Researcher: The target is the UPF0102 protein E7355_03650 from a Clostridiales bacterium: MSNSPQDVYKKVLGKKGEKAVEKHLKKAGMKILYRNFQTPFGEADLIAEDNDEVVFIEVKTRTTENFGSGAEAVGKTKQQRYYKIAQYYGLQTGVEVNARFDVAEVSADLQINYYKNAF

The starting antibody Fv is: VH: EVQLVESGGGLVQPGGSLRLSCVASGLTKRYALMSWVRQAPGKGLEWVSAIIRFLNTTYYSDSVKGRFTISRDSSMNTLYLQMDSLRVEDTAVYFCARDFTENKPGGEPPHSSIYYWGQGTLVTVSS VL: QSVVTQPPSVSAAPGQKVTISCSGGSFSDGGNIVSWYQQLPGTAPKLLIYDNSKRPSGIPDRFSGSKSGTSATLDITGLQTGDEADYYCGTLDYTEFKGVFGGGTKLTVL

Backbone model:
């Protein structure tokens, strides 16, 4: 049995969405530090530097069949996972700057709604 | 050169309290993790507590959770360990320690380690 | 339990070589790094090796470290009587968010 067309579409859109977010971050003057940063607590999609902050970015893909603000759609469980990822990152690297948690919402046409300090 | 000097140790009865201080000099922005490590007489090193600037996060060993509180002053030159509800098994020399990391070119995240040590301050808990 | 194991003692004559091992479950994660500390009698610990194999300034190259899989080693060559001390390995356990030390190895130079 092959994957449904909707399943394939979501995977392709997710990959293109992450590339679109990276382009958005670079245009905003942010430096991409790490992609798909792995920890025992999960993966951070993107970690970037914005001035004196280390930014953990959740990339969310939105289709016309779903909606909601990206910031409000990041559940408590996923927020707690990102805090653990950030703690892991901080202890491992010893960095002295603050952390920030952003959400990048990507529409089907690859338009970005970006929510700074989303959680 | 980084130097760490502890103070505040002494003799205290079980159930008592002490506040340890560690004054640091020669720090750079790369040294965010501050730690307390103790060594009971004739025993090995035991990690006690740490605080990092990132997220202002504090960490405690299970043996001291709920009894000890790590903190730092706003200047970031002084690290504290408030020790409450002291027990005989808390008797040890208490060392202040700091990490060090190096930036790694090529995109790999650096790894911190406990690098700098103070001379220690003795805490004795006895009746 | 994140127990880190070292032999309790080692000994050798001046001029000889010793190897001190350090092993434990937290080393198998691959993300941990190992540091080695020398503690001379009555003194504070002193860093010998960091980042598995690097020496801080002032540490002679007869001290060397390595890490492989679940274990790490400290090699000391050309032993001197002044090397008589306790030696500890240490790491940061990023999963449990704590520091971990081995039990220590007493080196006697005979």
């Amino acid at each position: 049995m092959s994957n449904s067309p909707q399943d394939v579409y979501k995977k392709v859109l997710g990959k293109k969405g992450e590339k679109a977010v990276e382009k958005h971050l670079k245009k905003a003057g942010m430096k991409i530090l790490y992609r798909n940063f792995q920890t025992p607590f999960g993966e951070a999609d993107l970690i970037a530097e914005d001035n004196d902050e280390v930014v953990f970015i959740e990339v969310k893909t939105r289709t016309t069949e779903n909606f909601g603000s990206g910031a409000e759609a990041v559940g408590k469980t996923k927020q707690q996972r990102y805090y653990k990822i950030a703690q892991y990152y901080g202890l491992q690297t010893g960095v002295e700057v603050n952390a920030r948690f952003d959400v990048a919402e990507v529409s089907a046409d690859l338009q970005i709604n970006y929510y700074k300090n989303a959680f | 050169e980084v130097q760490l000097v502890e103070s505040g140790g002494g003799l205290v009865q079980p159930g008592g309290s002490l506040r340890l201080s560690c004054v640091a000099s020669g720090l750079t922005k790369r040294y965010a993790l501050m730690s307390w490590v103790r060594q009971a007489p004739g025993k090995g090193l035991e990690w006690v507590s740490a605080i990092i600037r990132f997220l202002n996060t504090t960490y405690y060993s299970d043996s001291v959770k709920g009894r000890f509180t790590i903190s730092r002053d706003s200047s970031m030159n002084t690290l504290y360990l408030q020790m409450d509800s002291l027990r005989v098994e808390d008797t040890a020399v208490y060392f202040c320690a700091r990490d060090f990391t190096e930036n790694k070119p090529g995109g790999e995240p650096p790894h911190s380690s406990i690098y700098y040590w103070g001379q220690g301050t003795l805490v004795t808990v006895s009746s | 339990q994140s127990v880190v194991t070292q032999p309790p003692s080692v000994s050798a004559a001046p001029g000889q070589k010793v190897t001190i091992s350090c092993s434990g479950g937290s080393f198998s994660d691959g993300g941990n790094i190992v540091s080695w500390y020398q503690q001379l009698p009555g003194t504070a610990p002193k860093l010998l090796i960091y980042d598995n194999s690097k020496r801080p300034s002032g540490i002679p190259d007869r001290f060397s470290g390595s890490k492989s899989g679940t274990s790490a080693t400290l090699d000391i060559t050309g032993l001197q009587t002044g090397d008589e001390a306790d030696y500890y390995c240490g790491t940061l356990d990023y999963t449990e968010f704590k520091g971990v030390f081995g039990g220590g190895t007493k080196l006697t130079v005979l």

Where is the site?

Modeller: It centres on the target's helix from Lys84 to Thr93, the following stretch through Ala99, and a neighbouring patch from Tyr34 to Phe41. Binder residues are marked VH or VL and numbered sequentially along each chain; unmarked residues are the target's. All structures and outcomes are predictions, so experiments might disagree.

Researcher: Would VH His111Pro make a stronger or weaker binder?

Modeller: Much weaker, by prediction. The CDR-H3 histidine rests against Gln92, and the mutant cannot be placed reliably. Proline may restrict the loop unfavourably in this setting.

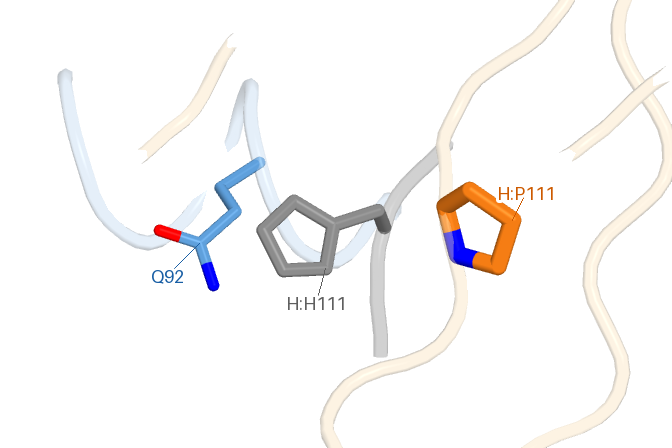
VH His111Pro near Gln92, overlaid on the earlier pose, with the old side chain gray, the new orange and target residues blue. The close-ups each come from a single predicted structure, whose polar contacts are dashed; a bond that most other predictions lack is treated as absent in the text.

Researcher: Is binding better after VH Pro110Ser?

Modeller: No, it is predicted to be worse. The proline lies against Thr93, whereas serine's backbone hydrogen-bonds to Gln92. The binder shifts, gaining a salt bridge to Glu96 but losing hydrogen bonds to the Thr93 and Glu96 backbones, apparently a poor trade.

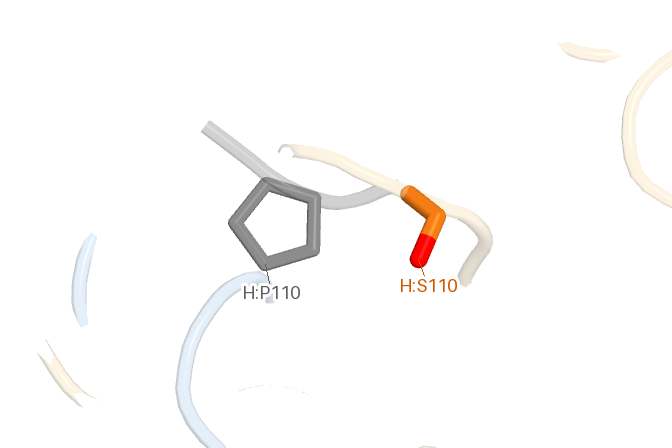
VH Pro110Ser, with the old binder overlaid on the new pose.

Researcher: Is VH Lys29Leu with VL Tyr94Trp a gain, a loss or neutral?

Modeller: A large predicted loss. The lysine only grazes Glu96, while the tyrosine contacts Tyr88, Leu91 and Gln92. No dependable pose emerges. Tryptophan may be too bulky, but either swap could be responsible.

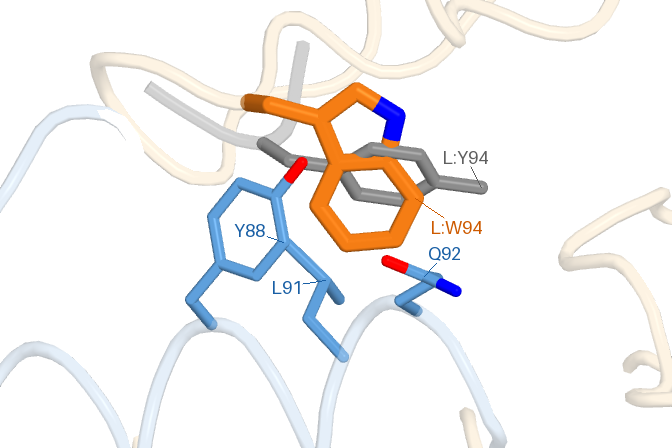
VL Tyr94Trp on the earlier pose, beside Tyr88, Leu91 and Gln92.

Researcher: Does the binder attach better after VL Gly31Tyr?

Modeller: Yes, it is predicted to, making this the best design so far. The CDR-L1 glycine has no consistent contact. Tyrosine lies against Thr39, Pro40 and Tyr88, and its backbone hydrogen-bonds to Tyr88, so the ring probably covers unused surface. Elsewhere, VH Arg30 gains a salt bridge with Glu49, while VL Tyr94 leaves Leu91 and Gln92.

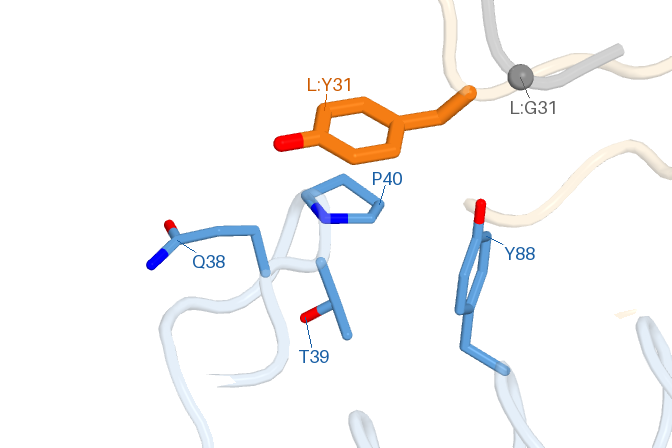
VL Gly31Tyr with Gln38, Thr39, Pro40 and Tyr88.

Researcher: What do VH Ala32Met and VL Tyr94Glu do to the interaction?

Modeller: They loosen it greatly in the model. The alanine shares a backbone hydrogen bond with Gly94, and the tyrosine meets Pro40, Phe41 and Tyr88. The mutant finds no convincing placement. Methionine might crowd the backbone, or glutamate's charge might suit those rings poorly.

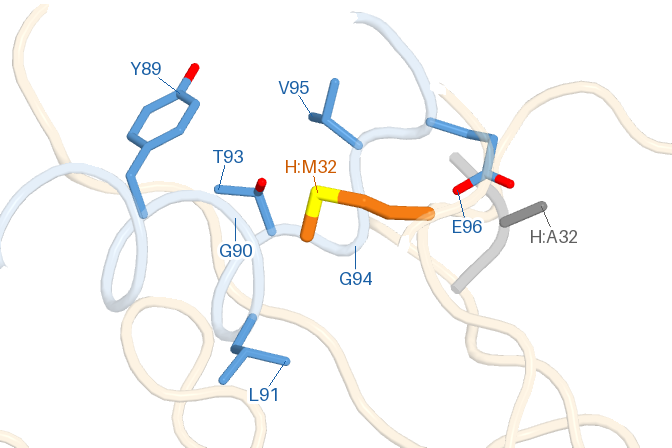
VH Ala32Met on the earlier pose, near Leu91, Gly94 and Val95.

Researcher: Would VH Leu33Arg be stronger or weaker?

Modeller: Weaker, as modelled. Arginine keeps leucine's contacts with Leu91 and Gly94 and adds a hydrogen bond to the Leu91 backbone. However, VH Ile52 loses Gly90, VH Phe54 loses Val95, and VH Arg30 loses its backbone bond to Glu96. Accommodating a long, charged side chain seems to cost more than it earns.

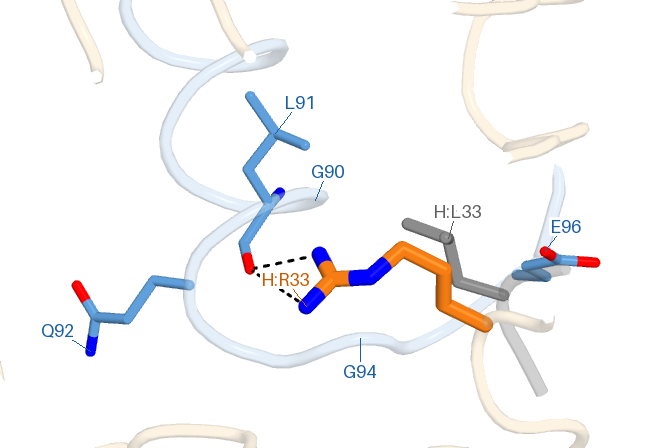
VH Leu33Arg near Gly90, Leu91 and Gly94.

Researcher: Is binding better with VH Tyr31Pro and VH Pro109Thr?

Modeller: No, the prediction is far worse. The first swap gives up contact with Val95; the second trades packing against Tyr34 and Phe37 for glancing contact with the helix end. The pose moves and CDR-H1 loses backbone bonds to Gly94 and Glu96, though neither swap can be blamed alone.

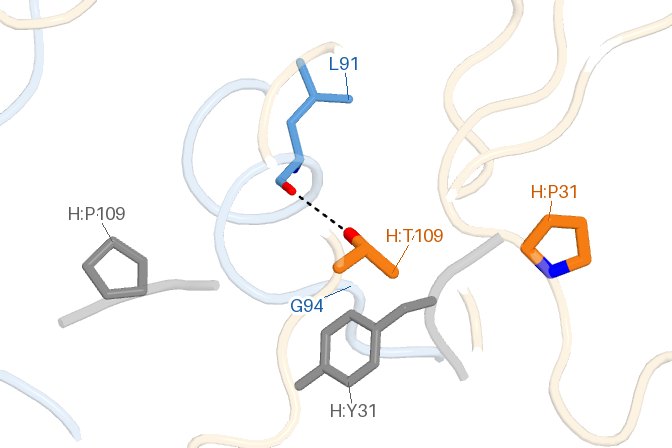
VH Tyr31Pro and VH Pro109Thr with Leu91 and Gly94, the old binder overlaid on the new pose.

Researcher: Label VH Ile52Leu with VH His111Pro: gain, loss or neutral?

Modeller: A predicted gain, and both swaps enter the best design so far. Isoleucine touches Gly90, whereas leucine reaches Gln87 and Leu91. Proline gives up histidine's hydrogen bond to Gln92 and has no lasting contact. The binder shifts, bringing VH Ala32 against Leu91. Since this proline alone fares badly in the starting design, leucine's different branching may help, although VL Tyr31 is now present too.

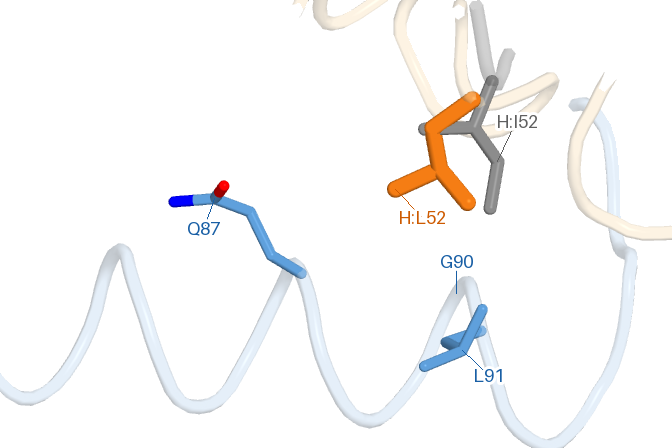
VH Ile52Leu with Gln87, Gly90 and Leu91, the old binder overlaid on the new pose.

Researcher: Does it attach better with VH Gly106Ser and VH Gly107Val?

Modeller: No, about as before by prediction, so neither is kept. Serine turns faint contacts into hydrogen bonds with Tyr34 and Gln92. Valine leans on Tyr34, but the loop loses backbone bonds to Tyr88, which may cancel the benefit.

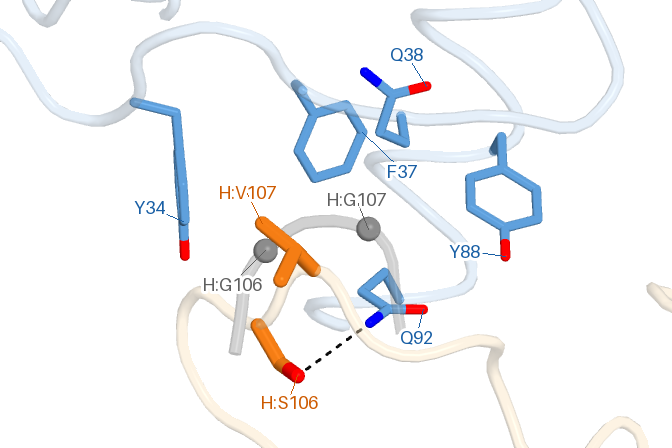
VH Gly106Ser and VH Gly107Val near Tyr34, Tyr88 and Gln92.

Researcher: What does VH Leu55Ser do to the interaction?

Modeller: It sharply loosens the modelled interaction. This CDR-H2 leucine covers Asn98 and Ala99, and with serine the pose becomes uncertain. A small polar group probably cannot replace its nonpolar packing on the target's strand.

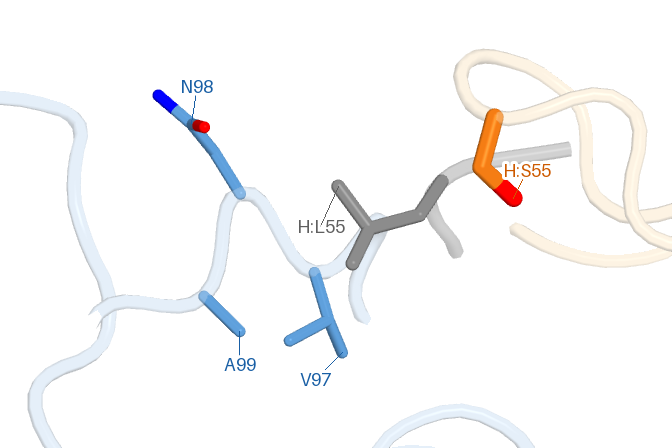
VH Leu55Ser with Val97, Asn98 and Ala99.

Researcher: Would VH Leu52Arg with VH Phe54Leu bind more strongly or more weakly?

Modeller: Far more weakly, the model suggests, with no trustworthy pose. VH Leu52 contacts Gln87 and Leu91, while VH Phe54 nestles among Phe56, Ala86, Gly90, Val95, Val97 and Ala99. Leucine may underfill that hydrophobic pocket, or arginine may bury a charge; their effects are not separated.

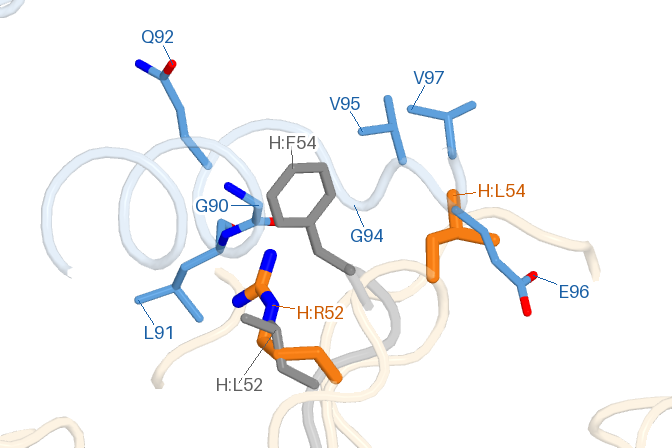
VH Leu52Arg and VH Phe54Leu on the earlier pose, near Gly90, Leu91, Val95 and Val97.

Researcher: Is binding better after VH Tyr59Gln, or not?

Modeller: It is computed to be much worse. Tyrosine both presses against Gln87 and hydrogen-bonds to it, and the mutant has no reliable placement. Glutamine can form hydrogen bonds too, so the ring's reach and flat surface probably matter.

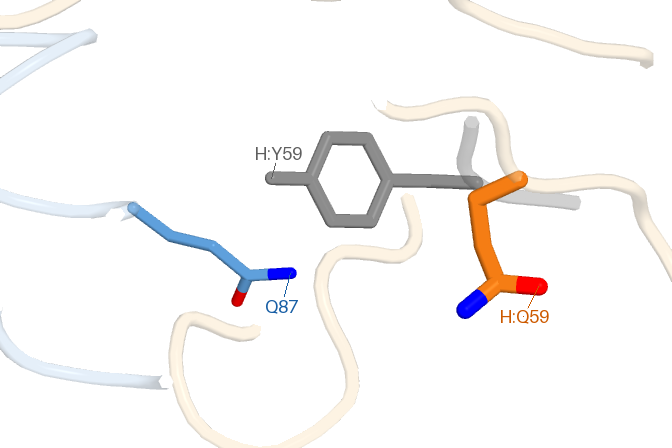
VH Tyr59Gln beside Gln87.

Researcher: Is VH Gly106Thr with VH Gly107Val a gain, a loss or neutral?

Modeller: Neutral in the prediction, and not carried forward. Threonine's backbone bonds to Gln92, which glycine only brushes. Valine loses the backbone bond to Tyr88 and merely skims Gln38, apparently an even exchange.

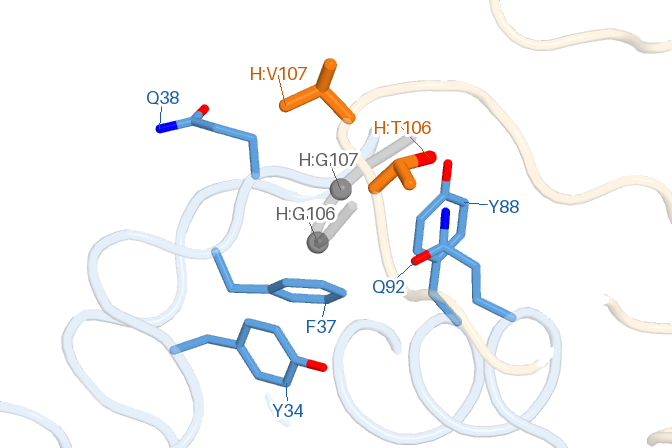
VH Gly106Thr and VH Gly107Val near Gln38, Tyr88 and Gln92.

Researcher: Does the binder attach better with VH Thr57Ile and VH Thr101Val?

Modeller: Yes, predicted attachment improves, and this becomes the best design so far. Isoleucine keeps threonine's contact with Gln87, while valine replaces a hydrogen bond to the Gln92 backbone with packing against Thr93. Both swaps remove a hydroxyl, which may make burial easier, but neither can take sole credit.

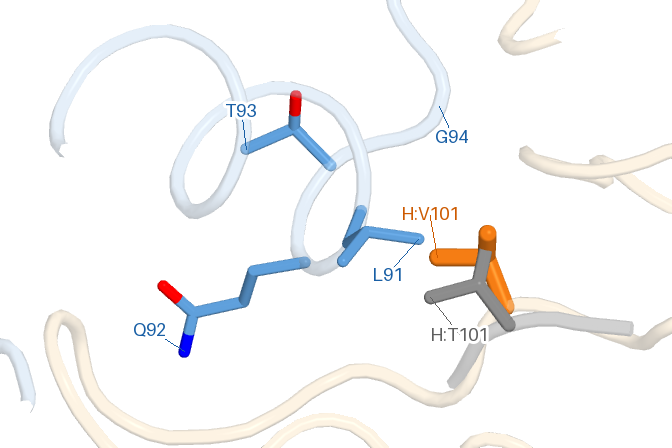
VH Thr101Val with Leu91, Gln92, Thr93 and Gly94.

Researcher: What does VH Glu108Leu do to the interaction?

Modeller: Nothing notable; the predicted interaction holds, and glutamate stays. Its backbone bond to Gln92 gives way to leucine's packing against Tyr34 and Phe37, seemingly of similar worth.

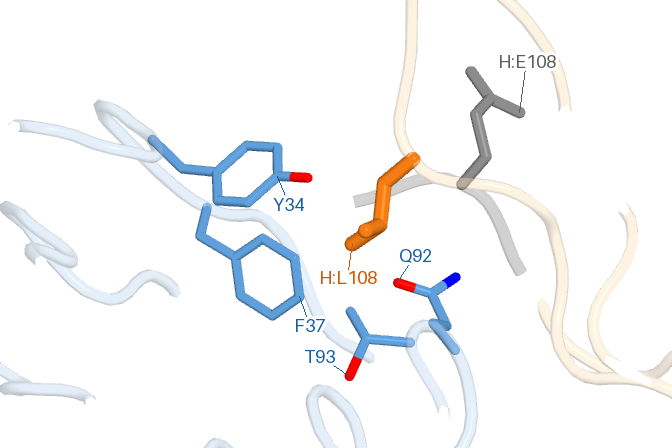
VH Glu108Leu near Tyr34, Phe37 and Gln92, the old binder overlaid on the new pose.

Researcher: Would VH Pro109Ser with VL Tyr94Phe be stronger or weaker?

Modeller: Neither; expected binding is comparable, so the pair is not kept. Proline scarcely reaches Tyr88, and serine scarcely reaches Gln92. Phenylalanine preserves tyrosine's contacts with Pro40 and Tyr88, suggesting that the ring matters more than the hydroxyl.

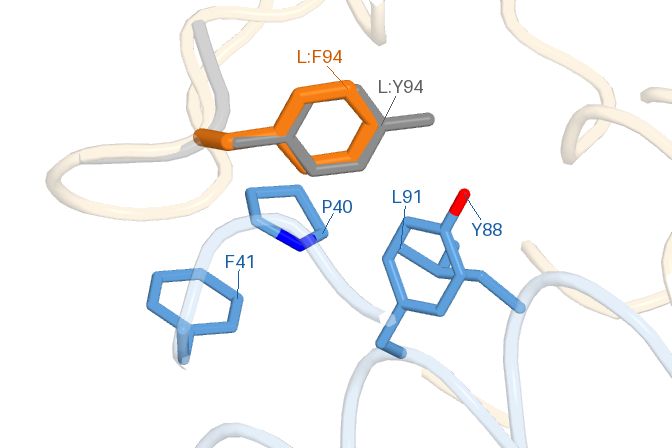
VL Tyr94Phe with Pro40, Phe41, Tyr88 and Leu91.

Researcher: Which design is best overall?

Modeller: The one carrying VL Gly31Tyr, VH Ile52Leu, VH His111Pro, VH Thr57Ile and VH Thr101Val. It is predicted to bind far better than the start, with a confidently modelled interface.

Its sequence is: VH: EVQLVESGGGLVQPGGSLRLSCVASGLTKRYALMSWVRQAPGKGLEWVSAILRFLNITYYSDSVKGRFTISRDSSMNTLYLQMDSLRVEDTAVYFCARDFVENKPGGEPPPSSIYYWGQGTLVTVSS VL: QSVVTQPPSVSAAPGQKVTISCSGGSFSDGYNIVSWYQQLPGTAPKLLIYDNSKRPSGIPDRFSGSKSGTSATLDITGLQTGDEADYYCGTLDYTEFKGVFGGGTKLTVL

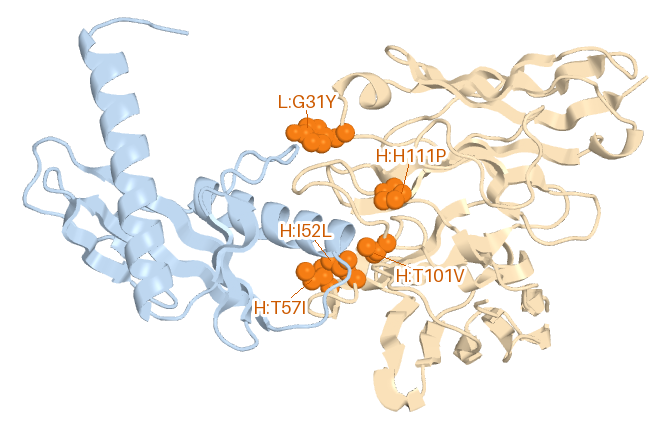
The final complex, with the target pale blue, the binder pale orange and changed side chains as orange spheres.

Researcher: What does this target want from a binder?

Modeller: The predictions favour nonpolar cover around its helix. VH Phe54 fills the hydrophobic pocket, VH Leu55 covers Asn98 and Ala99, and VH Leu33, VH Leu52 and VL Leu92 surround Leu91. VH Ile57 and the hydrogen-bonding VH Tyr59 meet Gln87, while VH Val101 meets Thr93. They also favour aromatic rings at VL positions 31, 94 and 97, around Pro40, Phe41 and Tyr88. Positive charge has a place beside Glu96, where VH Arg53 and VH Arg72 form salt bridges.

They disfavour arginine beside Leu91 and smaller polar replacements for VH Leu55, VH Tyr59 or VH Pro110. Swaps at VH positions 106 to 108 trade contacts without predicted gain, and proline at VH position 111 depends on the surrounding sequence.